The starting design is a 74-residue minibinder modelled against the sporulation-specific cell division protein SsgB. It rests on the target mainly through its second helix, with help from its first strand. All structures and binding effects described here come from calculation rather than experiment.

Target sequence: MSQQPWARSDEDPLTLDVTLHNLFAPPENASVPCRFTFDPADPFSVRLDLMTPSAPRISWVIGRDLLTQGTEGLSGEADVKVWPSRRHDDTPFLYLRLERTYASAAFMTELAPIRAWLERTYDLVPRGGESRLVDWDALACCLLPPR

Starting design: GIGMSITVTTNSKGQRVVTITVTVSRSIYESRSEESRRRIQDAIDAARDLADELKDKDKDGNVVPVVVVVIEDD

Folding the sequences together gives this model.
């Protein structure tokens, strides 16, 4: 029975559903349902889907380590900035600023669910273990000419 | 409404001045609702926290973060 060398991980993607508070939007549009998705087959990245009922779905791809670093201090650059709140009298928040050529938005969400979810992604695929999810034996088979 | 912009200029000492501008429309600023006040405060807090993070990353003292709140007439 032949292997399928492009076949990927047995594991389902890991998701987190949260509400982002859009700092720029008026109150009727300020609460944005959002889904973070981590796929072990692409362990360097996290996908953020903004789920608005009246607009096309908007998706961002954010480095997993960039987002994780952002839970502890300012991370990212021009298009994506992530930084934690500095207040310690309340529930800590995470800020995300997303920019495109014609638009920018800044969001706020509770830090703890994000941090806990990221820990789950690292339980699934640890730092430095990302290359072990590539099936090197299947890849080697694909590199050998069949005829 | 409410907005945040980030601009970078250079001062006479050669330092990079990073201005984080929170813009608030007059109507929102003069609203008496608790929700509007919270929105304004949340935006200002995000900007202040960003300025503090920029200051912490600045090993050489070459970055001057500044938060400015601007009330915008319609």
């Amino acid at each position: 029975m032949s292997q399928q060398p492009w076949a990927r991980s047995d594991e389902d993607p890991l998701t987190l559903d949260v509400t982002l508070h859009n700092l720029f939007a008026p109150p009727e549009n300020a609460s944005v349902p959002c889904r973070f998705t981590f796929d072990p087959a692409d362990p360097f990245s996290v996908r953020l889907d903004l789920m608005t009922p009246s607009a096309p779905r908007i998706s961002w791809v954010i480095g997993r380590d960039l987002l994780t670093q952002g839970t502890e201090g300012l991370s990212g650059e021009a298009d994506v900035k992530v930084w934690p709140s500095r207040r310690h009298d309340d529930t800590p928040f995470l800020y995300l600023r997303l920019e495109r050529t014609y638009a920018s938005a800044a969001f706020m969400t509770e830090l703890a669910p994000i941090r806990a979810w990221l820990e789950r992604t690292y339980d699934l695929v640890p730092r430095g273990g990302e290359s072990r999810l590539v099936d090197w034996d299947a890849l080697a088979c694909c590199l050998l000419p069949p005829r | 409404g409410i907005g945040m912009s980030i601009t970078v200029t250079t001062n006479s000492k050669g330092q990079r001045v990073v201005t984080i501008t929170v813009t608030v429309s007059r109507s929102i600023y003069e609203s008496r609702s608790e929700e509007s006040r919270r929105r304004i405060q949340d935006a200002i807090d995000a900007a202040r926290d960003l300025a503090d993070e920029l200051k912490d990353k600045d090993k050489d003292g070459n970055v001057v973060p500044v938060v400015v709140v601007v009330i915008e007439d319609d």

Near one end of the binder's second helix, E35 and R39 meet a target loop around P27. In the middle, A46, D49 and L50 settle around the target's W83 and Y95, and farther along, E53 and D56 form salt bridges with target R86. The binder's first strand lies against target F24, K81 and R97. Each candidate is made from the current lead and compared with it, beginning with this design.

What happens with the aromatic mutations R39F, D49W and E53W? Binder R39 hydrogen-bonds to the backbone of target A25, D49 to target Y95 and the R86 backbone, and E53 pairs with the charge of R86.

Result: The candidate is predicted to bind much more weakly, with no reliable placement on the target. Trading two acids for bulky rings probably disrupts the polar bonds around R86, though any of the mutations could contribute.

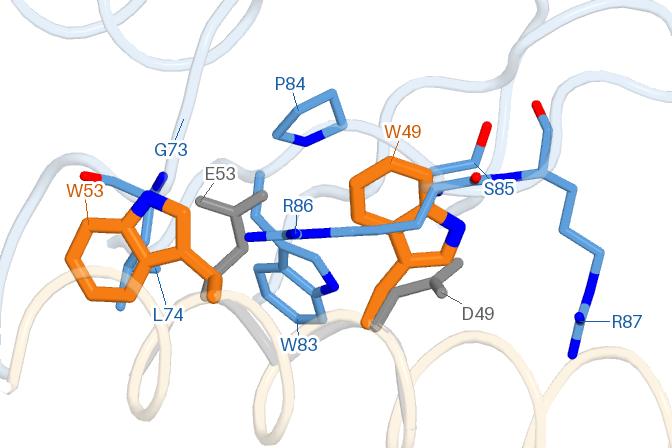
E53W and D49W are overlaid on the earlier pose near target L74, W83 and R86, with old side chains in gray, new ones in orange and target residues in blue. In every panel, a dashed line is a polar contact in that particular model; the text goes by what most predictions agree on, which may be fewer bonds.

How does the design respond to M4F, A46Y and D49M? Binder M4 rests on target F24, A46 sits against Y95 and bonds through its backbone to W83, and D49 bonds to Y95 and R86.

Result: The calculation strongly disfavors it and finds no convincing complex. Tyrosine may be too large for the alanine's space, and methionine cannot reproduce the aspartate's hydrogen bonds.

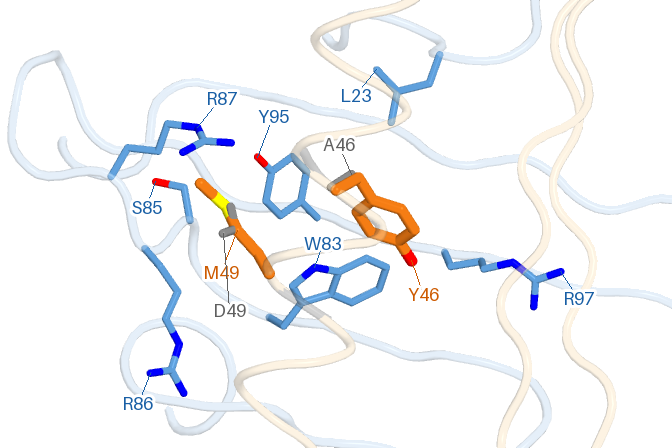
D49M and A46Y are superimposed on the earlier pose beside target W83, R86 and Y95.

What about G3V, D45H, A46Y and K57E? Binder G3 and D45 only graze target F24 and Y95, respectively, while A46 contacts W83 and Y95, and K57 leans on L74.

Result: Predicted binding is far weaker, and the binder's position is uncertain. D49 is intact this time, so suspicion falls on the recurring A46Y, although it is not tested alone.

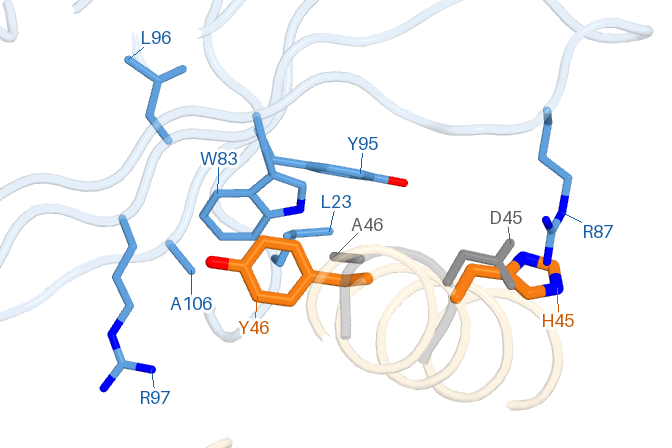
A46Y and D45H are shown with target W83, R87 and Y95.

What do G3I, D45N and L50R do together? Binder G3 and D45 make only glancing contacts, whereas L50 nestles against target L74 and W83.

Result: This combination is heavily disfavored, and no dependable bound structure emerges. A plausible cause is the arginine, which would bring a charge into a hydrophobic contact.

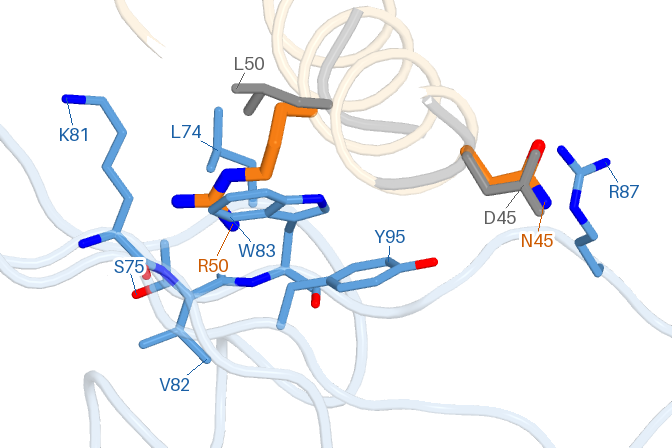
L50R and D45N are placed on the earlier pose near target L74, W83 and Y95.

How do M4D, R39F, A46T and E53D fare? Binder M4 touches target F24, R39 touches P27, and A46 touches Y95. E53 reaches both the target's R86 side chain and its L74 backbone.

Result: The candidate is predicted to bind much more weakly, and its contacts cannot be trusted. Aspartate keeps the charge at position 53 but may be too short to reach both partners, one of several possible costs.

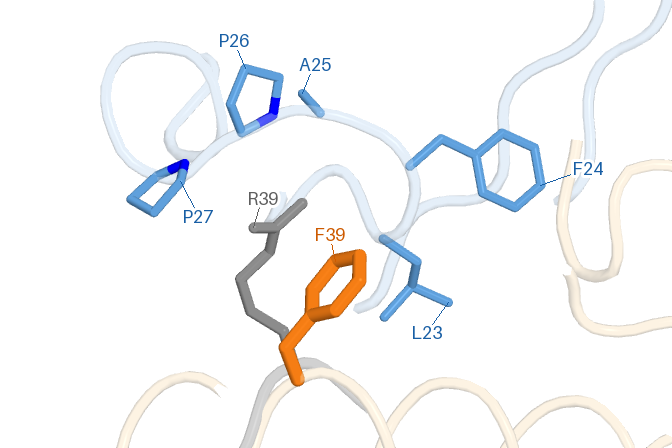
R39F is overlaid on the earlier pose beside target A25, P26 and P27.

What follows from M4G, E35A, D45L and E53N? Binder M4 and E35 lie against target F24 and P27, D45 brushes Y95, and E53 forms its salt bridge with R86.

Result: The calculation disfavors this set by a wide margin and leaves the docking unresolved. Removing both the methionine side chain and the charge facing R86 could account for that.

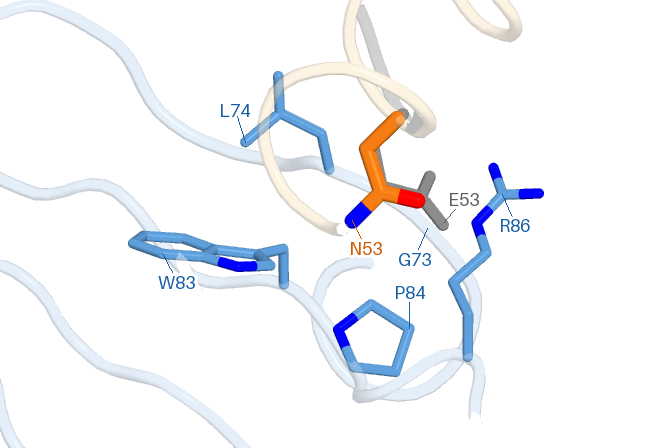
E53N is mapped onto the earlier pose among target G73, L74 and R86.

What is the effect of I2E, D49Q and D52E? Binder I2 skims target L23 and F24, while D49 and D52 both hydrogen-bond to R86.

Result: Much weaker binding is predicted, with no clear bound arrangement. The helix mutations are chemically mild, which suggests that length or charge matters near R86, but I2E also puts an acid beside hydrophobic target residues.

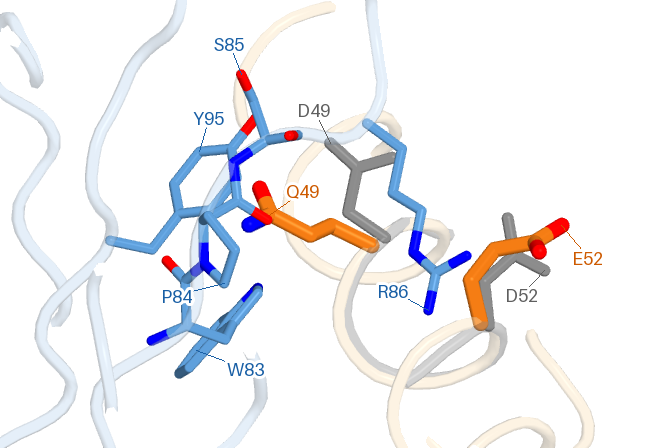
D49Q and D52E are superimposed on the earlier pose near target S85, R86 and Y95.

What does S36Y do on its own? Binder S36, on the second helix, has no lasting contact with the target.

Result: The candidate is predicted to bind more tightly and replaces the starting design as the current lead. Y36 lies against target P27, and binder R39 gains a hydrogen bond to the backbone of target N22. Aromatic rings pack well against proline, so tyrosine probably picks up a surface that serine cannot reach.

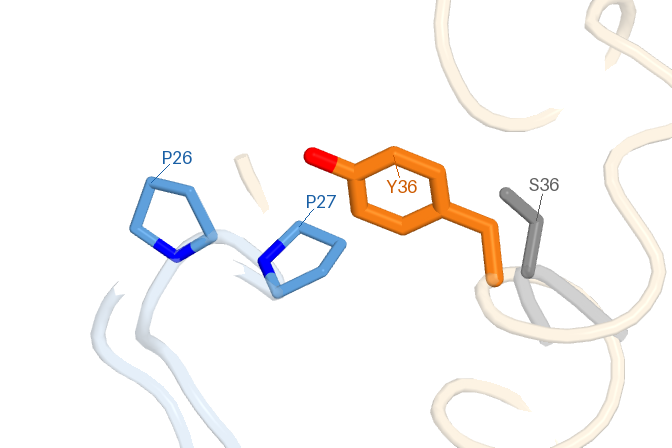
S36Y is shown beside target P26 and P27.

Where do A46M, R48N, D49E and L50N take the design? Binder A46, D49 and L50 cover the patch around target W83 and Y95, and R48 sits near the like charge of target R87.

Result: The candidate is strongly disfavored and cannot be placed reliably. Any relief of repulsion seems outweighed by crowding at 46, a longer acid at 49 or lost hydrophobic packing at 50.

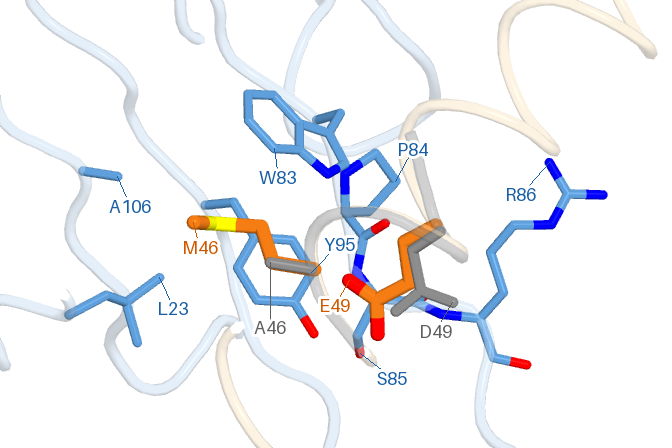
D49E and A46M are overlaid on the earlier pose with target W83, R86 and Y95.

What comes of I28E, Y36S and D42F? Binder I28 has no persistent target partner, Y36 rests on target P27, and D42 touches M108.

Result: Predicted binding is about the same, so the current lead stays. F42 contacts target H88 and M108, but position 36 loses P27, and the hydrogen bonds from binder M4 to target R97 and binder R39 to target N22 disappear. The ring gained at 42 may offset the ring lost at 36.

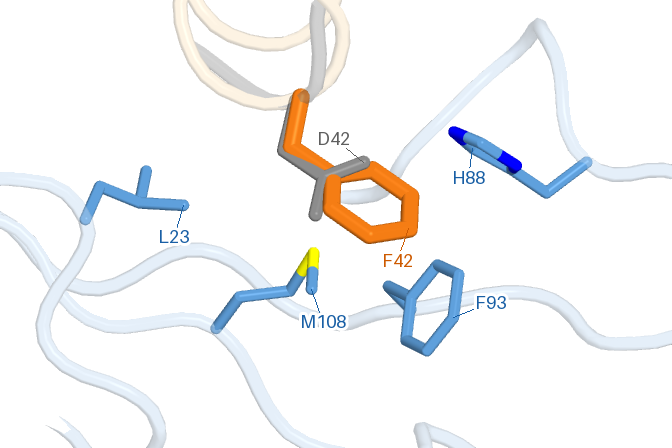
D42F is shown among target L23, H88, F93 and M108.

How does E35Q alone compare? Binder E35 lies against target P27.

Result: The calculation shows no real preference, and the mutation is not kept. Glutamine makes the same contact, suggesting that the negative charge here contributes little.

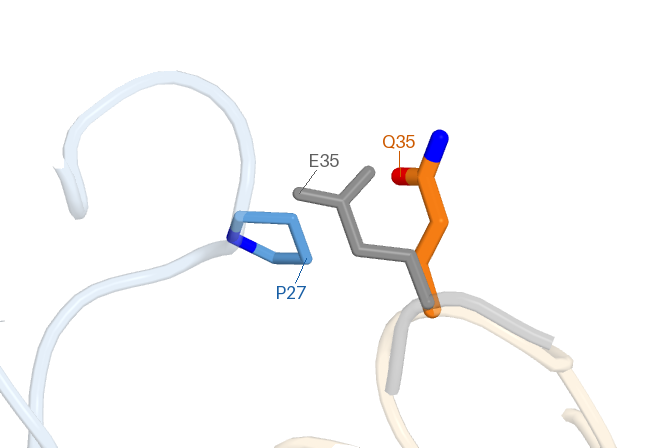
E35Q is shown next to target P27.

What happens with E35V, D45E and A46I? In the current lead, E35 touches target P27, D45 touches R87, and A46 meets W83 and Y95.

Result: This candidate is predicted to bind far more weakly and has no well-defined position. Tyrosine, threonine, methionine and isoleucine at 46 all accompany large losses. That points to a tight space, although other mutations are present each time.

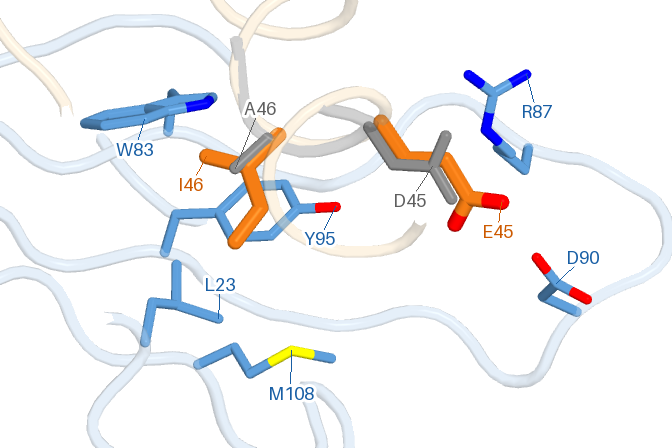
A46I and D45E are placed on the earlier pose near target W83, R87 and Y95.

How do G3S, E35A and D42Y play out? Binder G3 grazes target F24, E35 contacts P27, and D42 contacts M108.

Result: The calculation favors this candidate, and all three mutations join Y36 in the current lead. Each new residue keeps the same target partner, so the contacts alone do not explain the gain. Tyrosine plausibly suits the hydrophobic M108 better than an acid does, but its effect is not isolated.

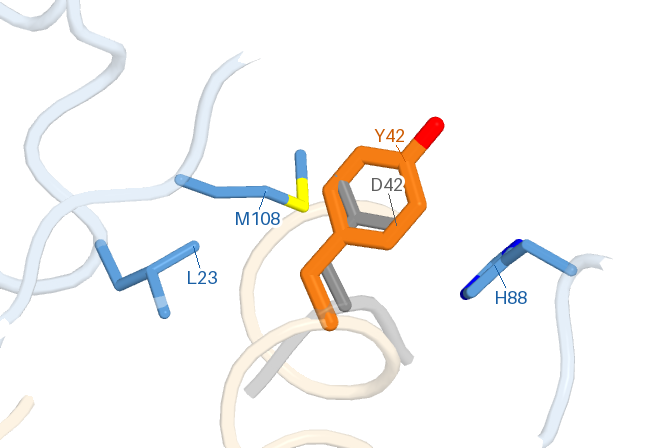
D42Y is shown with target L23, H88 and M108.

What do S5D, I28V, E30D and R39Y bring? Binder S5 lightly touches target R97, while I28 and E30 make no stable target contact. R39 rests on target P27 and bonds to the backbone of N22 and A25.

Result: Tighter binding is predicted, and the candidate becomes the current lead with all four mutations. Y39 hydrogen-bonds to target H21 and fits against H21, L23, P27 and A30. Contacts at the other mutated positions are unchanged, while binder I2 and E53 lose their packing against target F24 and W83, respectively. Y39 is the likeliest contributor, offering a ring for the nonpolar surface and a hydroxyl for the histidine. The earlier R39F candidates say little about rings here, since both also alter E53 and the middle of the helix.

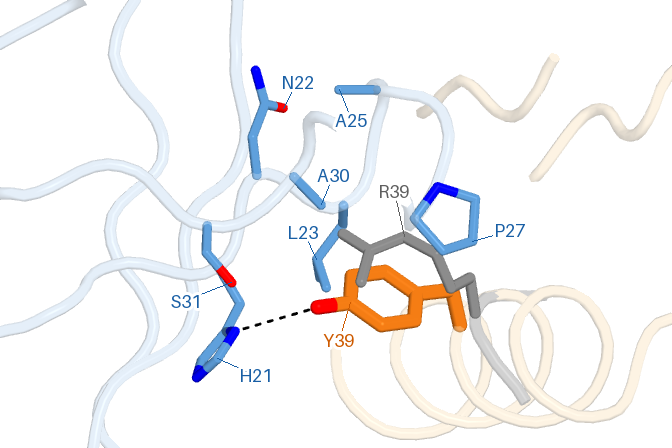
R39Y is shown among target H21, L23, P27 and A30.

What is the effect of D5S, Y39R, Y42F and R48Y? Binder D5 skims target R97, Y39 occupies the patch by H21, Y42 now touches L23 and M108, and R48 lies along R87.

Result: The candidate is strongly disfavored. R39 bonds to the target loop's backbone and keeps P27 but gives up H21 and A30. F42 contacts target H88 and M108 without L23, and Y48 scarcely reaches R87. Losing the tyrosine at 39 is probably a substantial part of the cost.

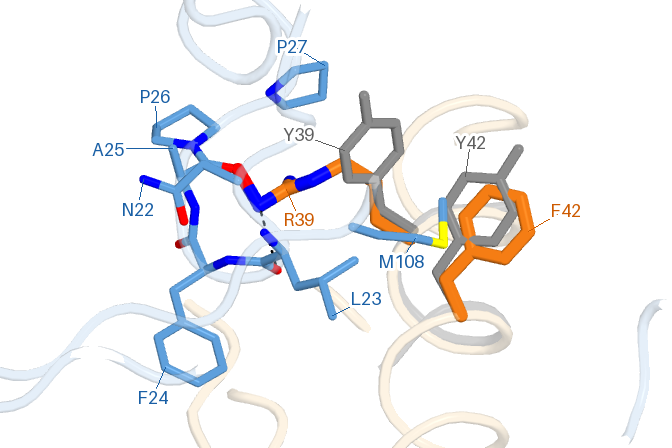
Y39R and Y42F are shown with target L23, A25, P27 and M108.

How do D30E, Y36D, Y39R and R48E fare? Binder D30 has no regular target partner, Y36 covers target P26 and P27, Y39 bonds to H21, and R48 touches R87.

Result: Binding is predicted to be much weaker, and the current lead stands. E48 forms a salt bridge with target R87, and binder D49 and E53 gain contacts with target R87 and P84, respectively. However, D36 hardly meets P27, and R39 loses H21 while bonding to the loop backbone. The new charge pair apparently cannot make up for removing both rings.

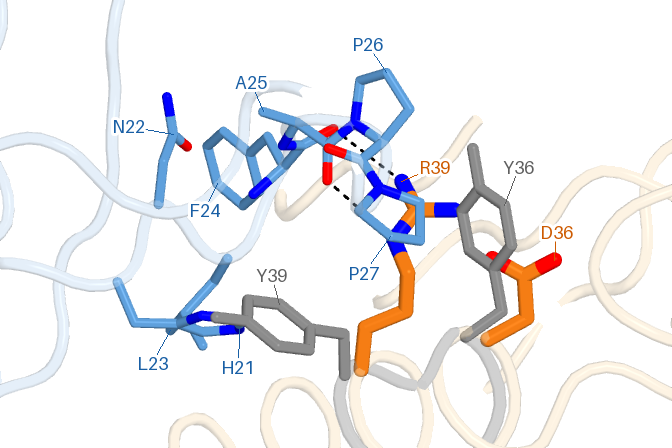
Y39R and Y36D are shown beside target H21, A25, P26 and P27.

The best design overall carries G3S, S5D, I28V, E30D, E35A, S36Y, R39Y and D42Y. It is predicted to bind much more tightly than the starting design, and its interface is modelled with confidence.

Final design: GISMDITVTTNSKGQRVVTITVTVSRSVYDSRSEAYRRYIQYAIDAARDLADELKDKDKDGNVVPVVVVVIEDD

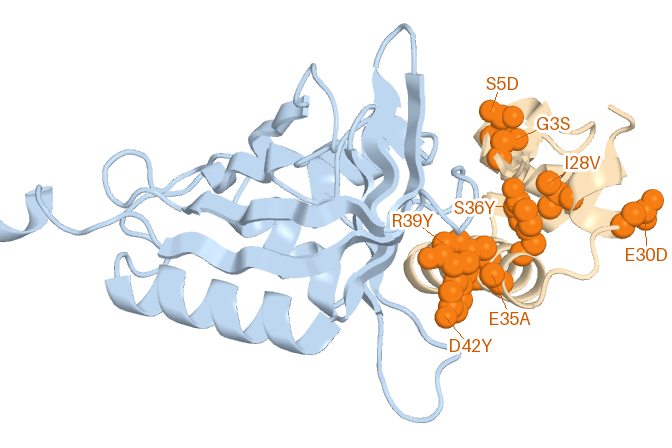
The whole final complex is shown with the target in pale blue, the binder in pale orange and side chains that differ from the start as orange spheres.

Against SsgB, the predictions favor a helix with aromatic side chains toward one end and acids toward the other. Tyrosines at binder positions 36, 39 and 42 cover the target's P26 and P27, the patch around H21, and L23 and M108. Only Y36 is supported by a single mutation; the case for the others rests on combinations. Nearby position 35 does not appear to need a charge.

In the middle of the helix, the predictions favor keeping a small alanine at 46 against target W83 and Y95, and a hydrophobic leucine at 50 against L74 and W83. Binder D49, D52, E53 and D56 supply the hydrogen bonds and salt bridges around target R86 and R87, while M4 and I6 add packing from the strand. The changes to avoid, all inferred from combined mutations, are enlarging position 46, making 50 polar, altering the length or charge of the acids at 49 and 53, and stripping the tyrosines from the face that meets the target's proline loop.